The binder covers a largely helical surface of an RNA polymerase sigma factor from Bacillota, where a stretch of nonpolar side chains is bordered by charged ones and by a short loop.

The target sequence is: MSFEELYQVYFQEIYLYLKSISRSESVAEEITQETFFKALKSIHSFDGSKDIRAWLFTIAKNTYFSYYKQNKRDTNFDPEGNSIILESKLIINEEAFKIHQFIHMMEEPYKEVFTLRTFGELPFEQIGLLFEKSSGWARVTYYRAKKKIIKYMEESGYEKY

The starting binder, a three-helix minibinder of 63 residues, is: ELNISFSEYRLLKILASMLLFYGSPKAKERAKRIIEAVKNGKSEKEIIKLKKKYEEEIEKEAQ

The two are predicted to dock like this:
């Protein structure tokens, strides 16, 4: 995938993610541009065996957290209420980001079955046909994939918010 | 009725948010409706019921 294709495919998703955690269009625009600038500089060293989307989101997350830390240090930080609210929203968005990474790193057939059902909205019969299996197999495989994700969530401490 | 864990319900909401970016137009529309229900204060039972309705629609569309 060329850098131009990466930008076109992921720009809106990265921007909306950054907008949701920063609650500012101007911050989201600035960090999005910095994210893709860093991606451009690093794409030559990108390991083709890794998930390029997860790589890009890691850059976005780290770029925002650096910005957040710098702005907190460079200005008198807001009252504890504002800091607490921002941290809570960052935790929620960080959980979503980590769950997306976990889904991508699941072993097959769990990753593909879960992705086809969840994001592709394919009926279980169609998923079964793609794997030369039954609809029942697809349903059980999807259920097991979902349980793996839930177990990951519970072990990671992303609970009760 | 519907008995799912807190973690499973939390996953439902997270996946709905992801669908806004990855979904087909129909999947995005369904995800928007789930997110709106959460924002409008609908109960967990109502949101889970709505998701189950969409799951049934997906199976019917195969026919």
């Amino acid at each position: 995938m060329s850098f131009e294709e990466l930008y076109q495919v992921y720009f809106q998703e990265i921007y909306l993610y950054l907008k949701s955690i920063s609650r500012s269009e101007s911050v989201a625009e600035e960090i999005t541009q910095e994210t893709f600038f860093k991606a451009l500089k690093s794409i030559h060293s990108f390991d083709g065996s890794k998930d390029i989307r997860a790589w890009l989101f890691t850059i976005a997350k780290n770029t925002y957290f650096s910005y957040y830390k710098q702005n907190k240090r460079d200005t008198n930080f807001d009252p504890e209420g504002n800091s607490i609210i921002l941290e809570s929203k960052l935790i929620i968005n960080e959980e979503a980001f980590k769950i997306h990474q976990f889904i991508h790193m699941m072993e097959e057939p769990y990753k593909e079955v879960f992705t086809l059902r969840t994001f592709g909205e394919l009926p279980f019969e169609q998923i079964g046909l793609l794997f030369e299996k039954s609809s029942g197999w697809a349903r059980v495989t999807y259920y097991r994939a979902k349980k793996k994700i839930i177990k990951y969530m519970e072990e990671s401490g992303y609970e009760k918010y | 009725e519907l008995n799912i864990s807190f973690s499973e319900y939390r996953l439902l909401k997270i996946l709905a948010s992801m669908l806004l970016f990855y979904g087909s137009p129909k999947a995005k529309e369904r995800a928007k409706r789930i997110i709106e229900a959460v924002k409008n204060g609908k109960s967990e039972k109502e949101i889970i019921k709505l998701k189950k309705k969409y799951e049934e629609e997906i199976e019917k569309e195969a026919q």

Every structure here, and every gain, loss or tie, comes from calculation rather than experiment.

The binder's first helix lays L11, I14, L15 and M18 along the nonpolar stretch. Its second helix meets target E121, and its third reaches target R117 and P123. Each round is compared with the incumbent, the best design so far, which is initially the starting binder.

Round 1, S7Q/L11F/E59S, is predicted to be strongly deleterious. In the incumbent, S7 hydrogen-bonds to target E154, L11 rests against target K146, I149 and M153, and E59 forms a salt bridge with target R117. The variant cannot be placed reliably. A bulky ring may crowd the leucine's site, and serine cannot replace the charge at 59.

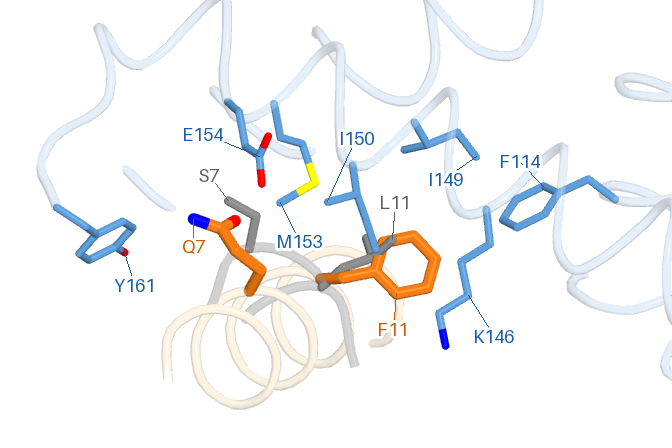
L11F and S7Q near target K146, I149, M153 and E154, with old side chains gray, new ones orange and target residues blue. Throughout, dashed lines are the polar contacts of just the one model drawn; the text goes by what most predictions agree on, which may be fewer bonds.

In round 2, L15V/I58L is predicted to be deleterious. Binder L15 touches target F114 and T118, whereas the shorter valine reaches only T118. In a shifted pose, L58 adds target R117 and L122 to the isoleucine's partners, E121 and P123. Losing the aromatic contact may outweigh these additions, though neither swap is tested alone.

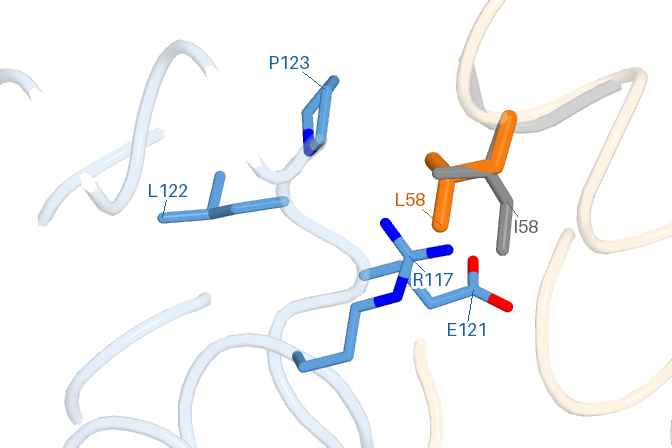
I58L beside target R117, E121, L122 and P123, with the old binder laid onto the new pose.

A strongly deleterious effect is predicted for round 3, E8D/A27T/I58M. Binder E8 normally pairs with target K146, while A27 and I58 both lie against target E121. No dependable arrangement emerges. Aspartate may fall short of the lysine, and threonine may be too bulky beside the loop.

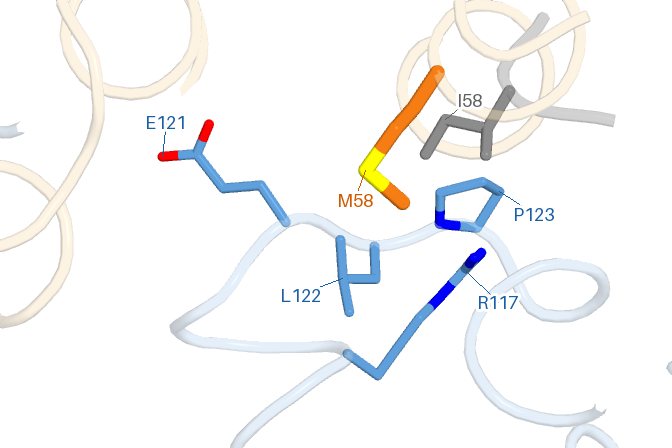
I58M with target R117, E121, L122 and P123.

Round 4 brings L19F/L20G/I58E, also predicted to be strongly deleterious. Binder L19 leans on target F119, while L20 has no lasting partner. The new complex is too uncertain to read, but glycine could loosen the first helix, and glutamate at 58 would put negative charge beside target E121.

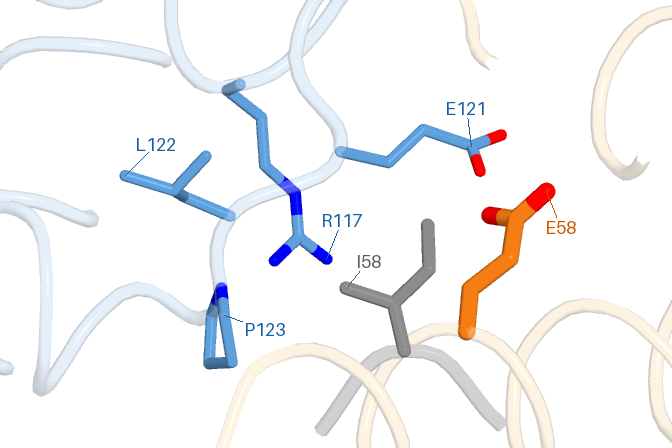
I58E near target R117, E121 and P123, with the variant laid onto the earlier pose.

For round 5, F6D/E8A/I58H, the prediction is strongly deleterious. Binder position 6 only grazes the target before and after. A8 still touches target I150 but gives up the salt bridge to K146. H58 hydrogen-bonds to target R117 and the E121 backbone, yet the binder shifts, losing the bonds from S7 to target E154 and from E59 to the target F124 backbone. The new polar contacts apparently fail to repay the old ones.

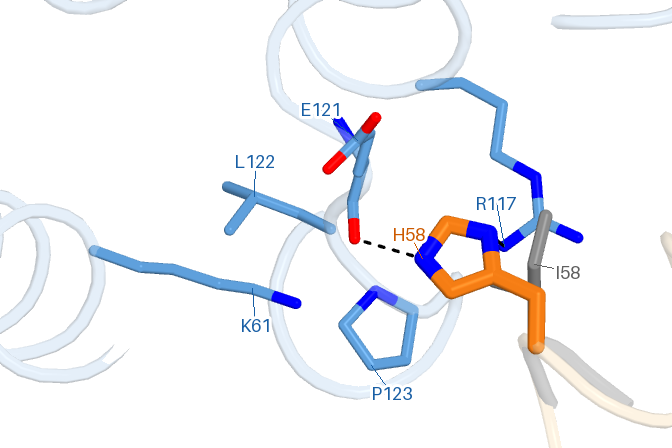
I58H with target R117, E121 and P123, the old binder laid onto the new pose.

The swaps of round 6, F6W/L11H/Y22H, are predicted to be strongly deleterious, and leave the binder's position unresolved. Histidine at 11 would bring a polar ring against target I149 and M153. At 22, it replaces a tyrosine that touches target H100 and F119 and hydrogen-bonds to the former. Both sites may prefer a greasier side chain.

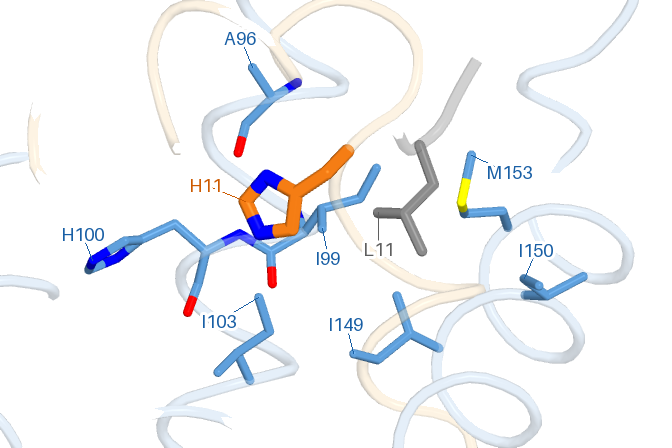
L11H near target I149, I150 and M153, with the variant laid onto the earlier pose.

Round 7, I14N/K26Y/A27H, is likewise predicted to be strongly deleterious. Binder I14 fits against target E95, A96 and I99, while K26 just brushes target E121, next to A27. With no trustworthy model of the variant, plausible causes are a polar amide on nonpolar surface and crowding at the loop.

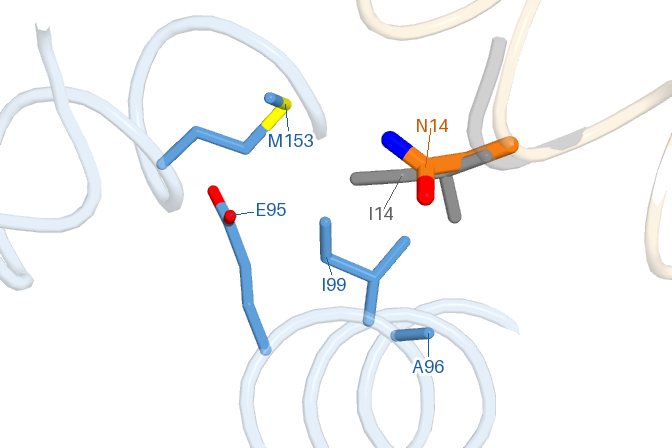
I14N by target E95, A96 and I99, with the variant laid onto the earlier pose.

In round 8, the pair R10G/M18E is predicted to be strongly deleterious. Glycine removes the salt bridge from binder R10 to target E95. Binder M18 touches target A96, I99, H100 and F119; glutamate keeps H100 and F119, hydrogen-bonding to the histidine, and pairs with target K61. The pose moves, taking binder I14 off target E95 and I99, which suggests that the new charge pair is a poor exchange for the original seating.

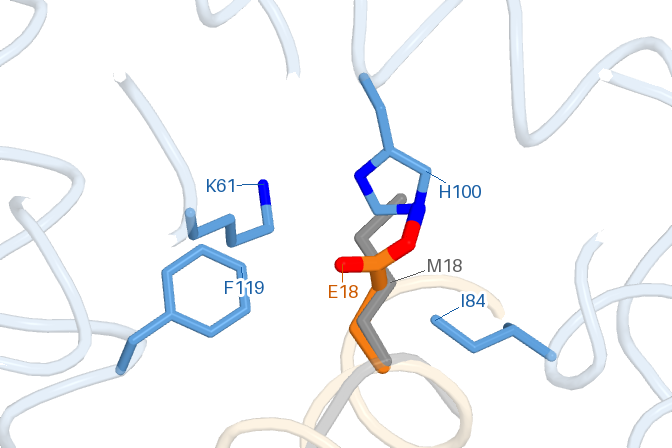
M18E among target K61, H100 and F119, with the old binder laid onto the new pose.

R10Y/Y22I/E59S, in round 9, is predicted to be strongly deleterious. The swaps remove the charges that pair with target E95 and R117, along with the ring lying against target H100 and F119. No convincing complex results, and any of these losses could be responsible.

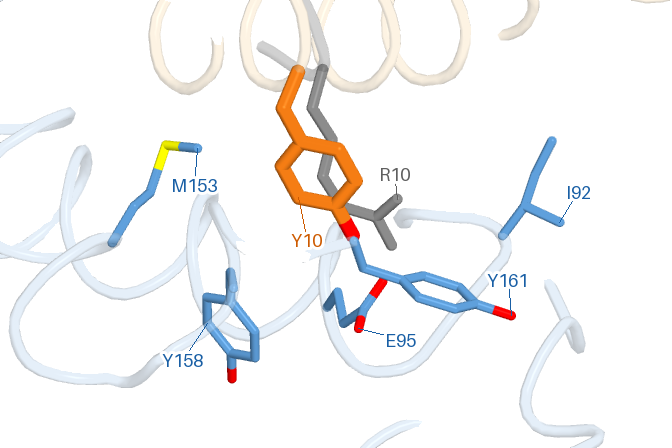
R10Y near target E95, M153, Y158 and Y161.

Round 10, F6I/M18L, is predicted to be beneficial. Binder I6, like the phenylalanine, only skims target Y161. L18 retains target A96, H100 and F119 but lets go of I99. As the pose adjusts, the backbone of binder A27 gains a hydrogen bond to target E121, I58 reaches target R117, and E59 settles against target F124. Leucine, nonpolar and less flexible than methionine, may seat the helix better, although the swap at 6 could contribute. This design becomes the incumbent.

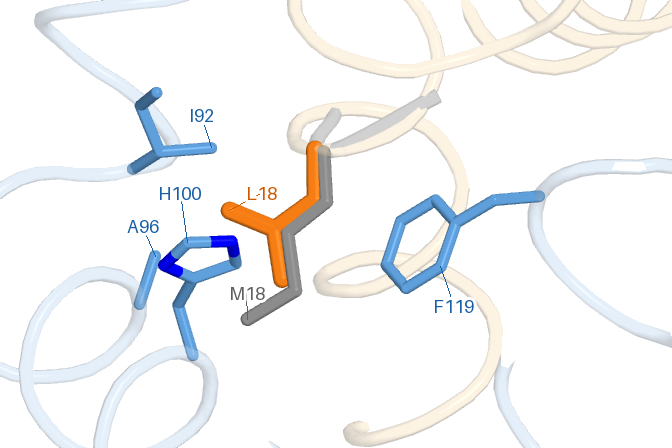
M18L with target A96, H100 and F119, the old binder laid onto the new pose.

Against the new incumbent, L11A/K39H in round 11 is predicted to be strongly deleterious. Binder L11 now nestles against target I149, I150 and M153, and the variant finds no reliable placement. Since binder K39 makes no persistent contact, the gap left by alanine is the likelier cause.

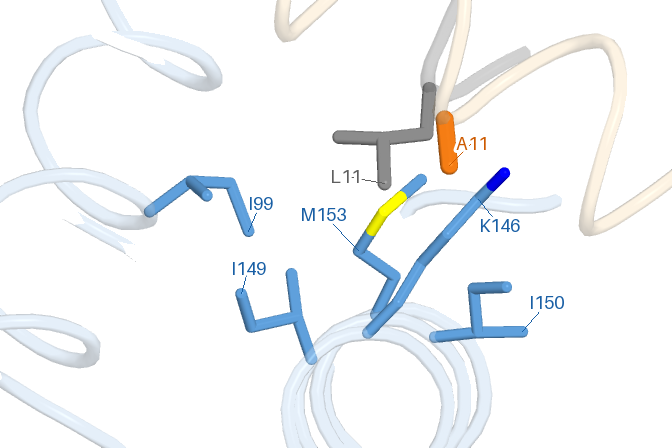
L11A with target K146, I149, I150 and M153.

The prediction for round 12, L11R/E55D/A62Y, is strongly deleterious, with the docking again uncertain. Arginine would put a charge into the leucine's nonpolar site, near target K146. Aspartate shortens the side chain that pairs with target R117, and tyrosine demands far more room than alanine does against target P123.

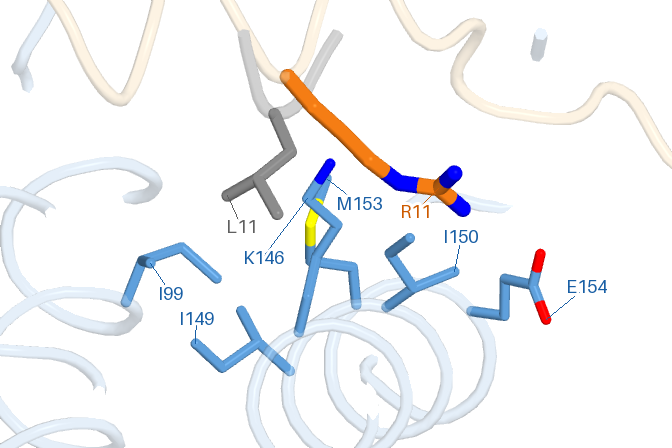
L11R near target K146, I149 and M153, with the variant laid onto the earlier pose.

Round 13 introduces L15N/E55K, which is predicted to be strongly deleterious. Asparagine replaces the leucine touching target F114 and T118, and lysine reverses the charge facing target R117. The variant has no well-defined pose. As with valine earlier, position 15 may miss the leucine's nonpolar reach, and repulsion at 55 could add to the cost.

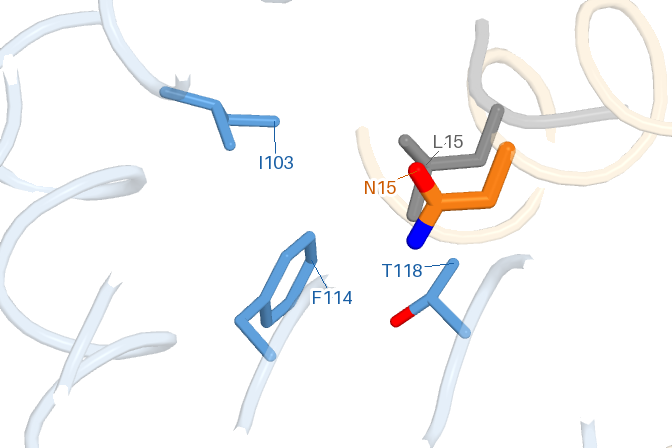
L15N beside target I103, F114 and T118.

In round 14, S17N/L19A/Y22F is predicted to be beneficial. Binder position 17 loses a faint touch on target I92, and A19 still meets target F119. F22 keeps the ring against target H100 and F119; the tyrosine's hydrogen bond is already absent in the incumbent, so its hydroxyl is probably dispensable. The pose shifts, bringing binder L11 back to target K146 while E59 loses its packing against target F124. These modest changes do not clearly explain the gain. All three swaps pass into the new incumbent.

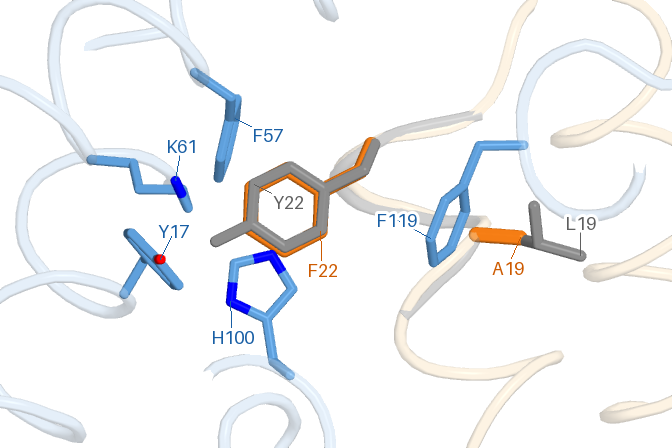
Y22F and L19A near target H100 and F119, with the old binder laid onto the new pose.

S24T/K52L/K60E, in round 15, is predicted to be neutral. Binder T24 preserves the serine's backbone-to-backbone hydrogen bond with target F119 and adds a contact with G120, while E59 regains its packing on target F124. Binder positions 52 and 60 have no steady partner in either design. The added contacts seem to count for little, and the incumbent stays.

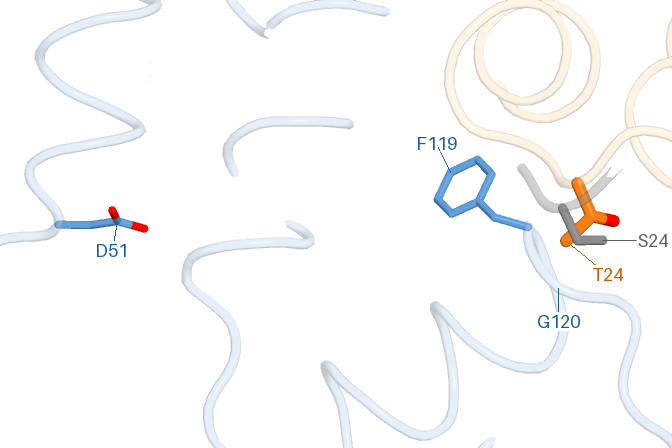
S24T with target F119 and G120.

Round 16, N17R/A27I, is predicted to be strongly deleterious. Binder R17 reaches target L90, where asparagine had no regular contact. I27 spreads over target F119, G120 and E121, but the pose shifts and its backbone hydrogen bond to E121 is lost. A larger side chain may push the second helix out of position, which would also fit the threonine and histidine variants.

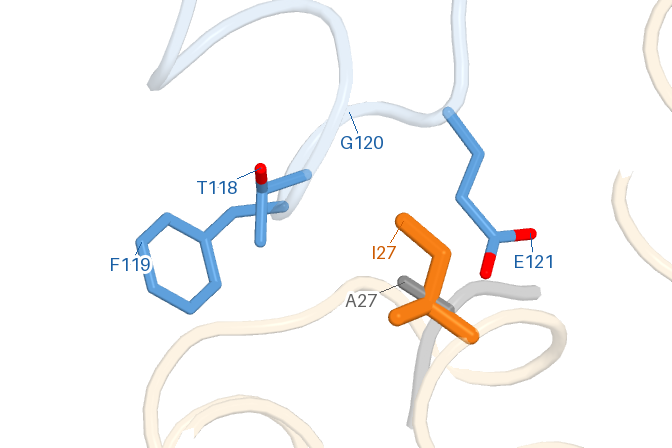
A27I against target T118, F119, G120 and E121.

The best design overall is that of round 14, which carries F6I/S17N/M18L/L19A/Y22F. It is predicted to be a large improvement on the start, and its interface is modelled with confidence.

Its sequence is: ELNISISEYRLLKILANLALFFGSPKAKERAKRIIEAVKNGKSEKEIIKLKKKYEEEIEKEAQ

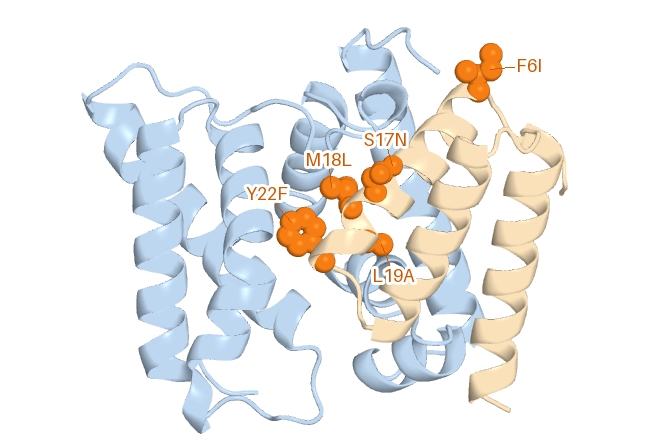
The whole final complex, with the target pale blue, the binder pale orange and side chains that differ from the start as orange spheres.

Because the swaps come in groups, preferences at single positions remain inferences. The predictions favor a nonpolar face on the binder's first helix: L11 against target I149, I150 and M153, I14 against A96 and I99, and L15 against F114 and T118. Around target H100 and F119, they favor leucine at binder position 18 and phenylalanine at 22, with alanine sufficient at 19. At the target's loop, they favor small A27 beside E121 and I58 against P123.

Around this core, the favored designs keep complementary polar groups: binder S7 with target E154, E8 with K146, R10 with E95, R30 with E121, and E55 and E59 with R117, the latter glutamate also reaching R139. The predictions argue against polar or charged residues on the nonpolar face, resizing L11, adding bulk at 27, and shortening, removing or reversing the charged side chains at the rim. Extra contacts are not enough in themselves, especially when they displace the ones that hold the binder in place.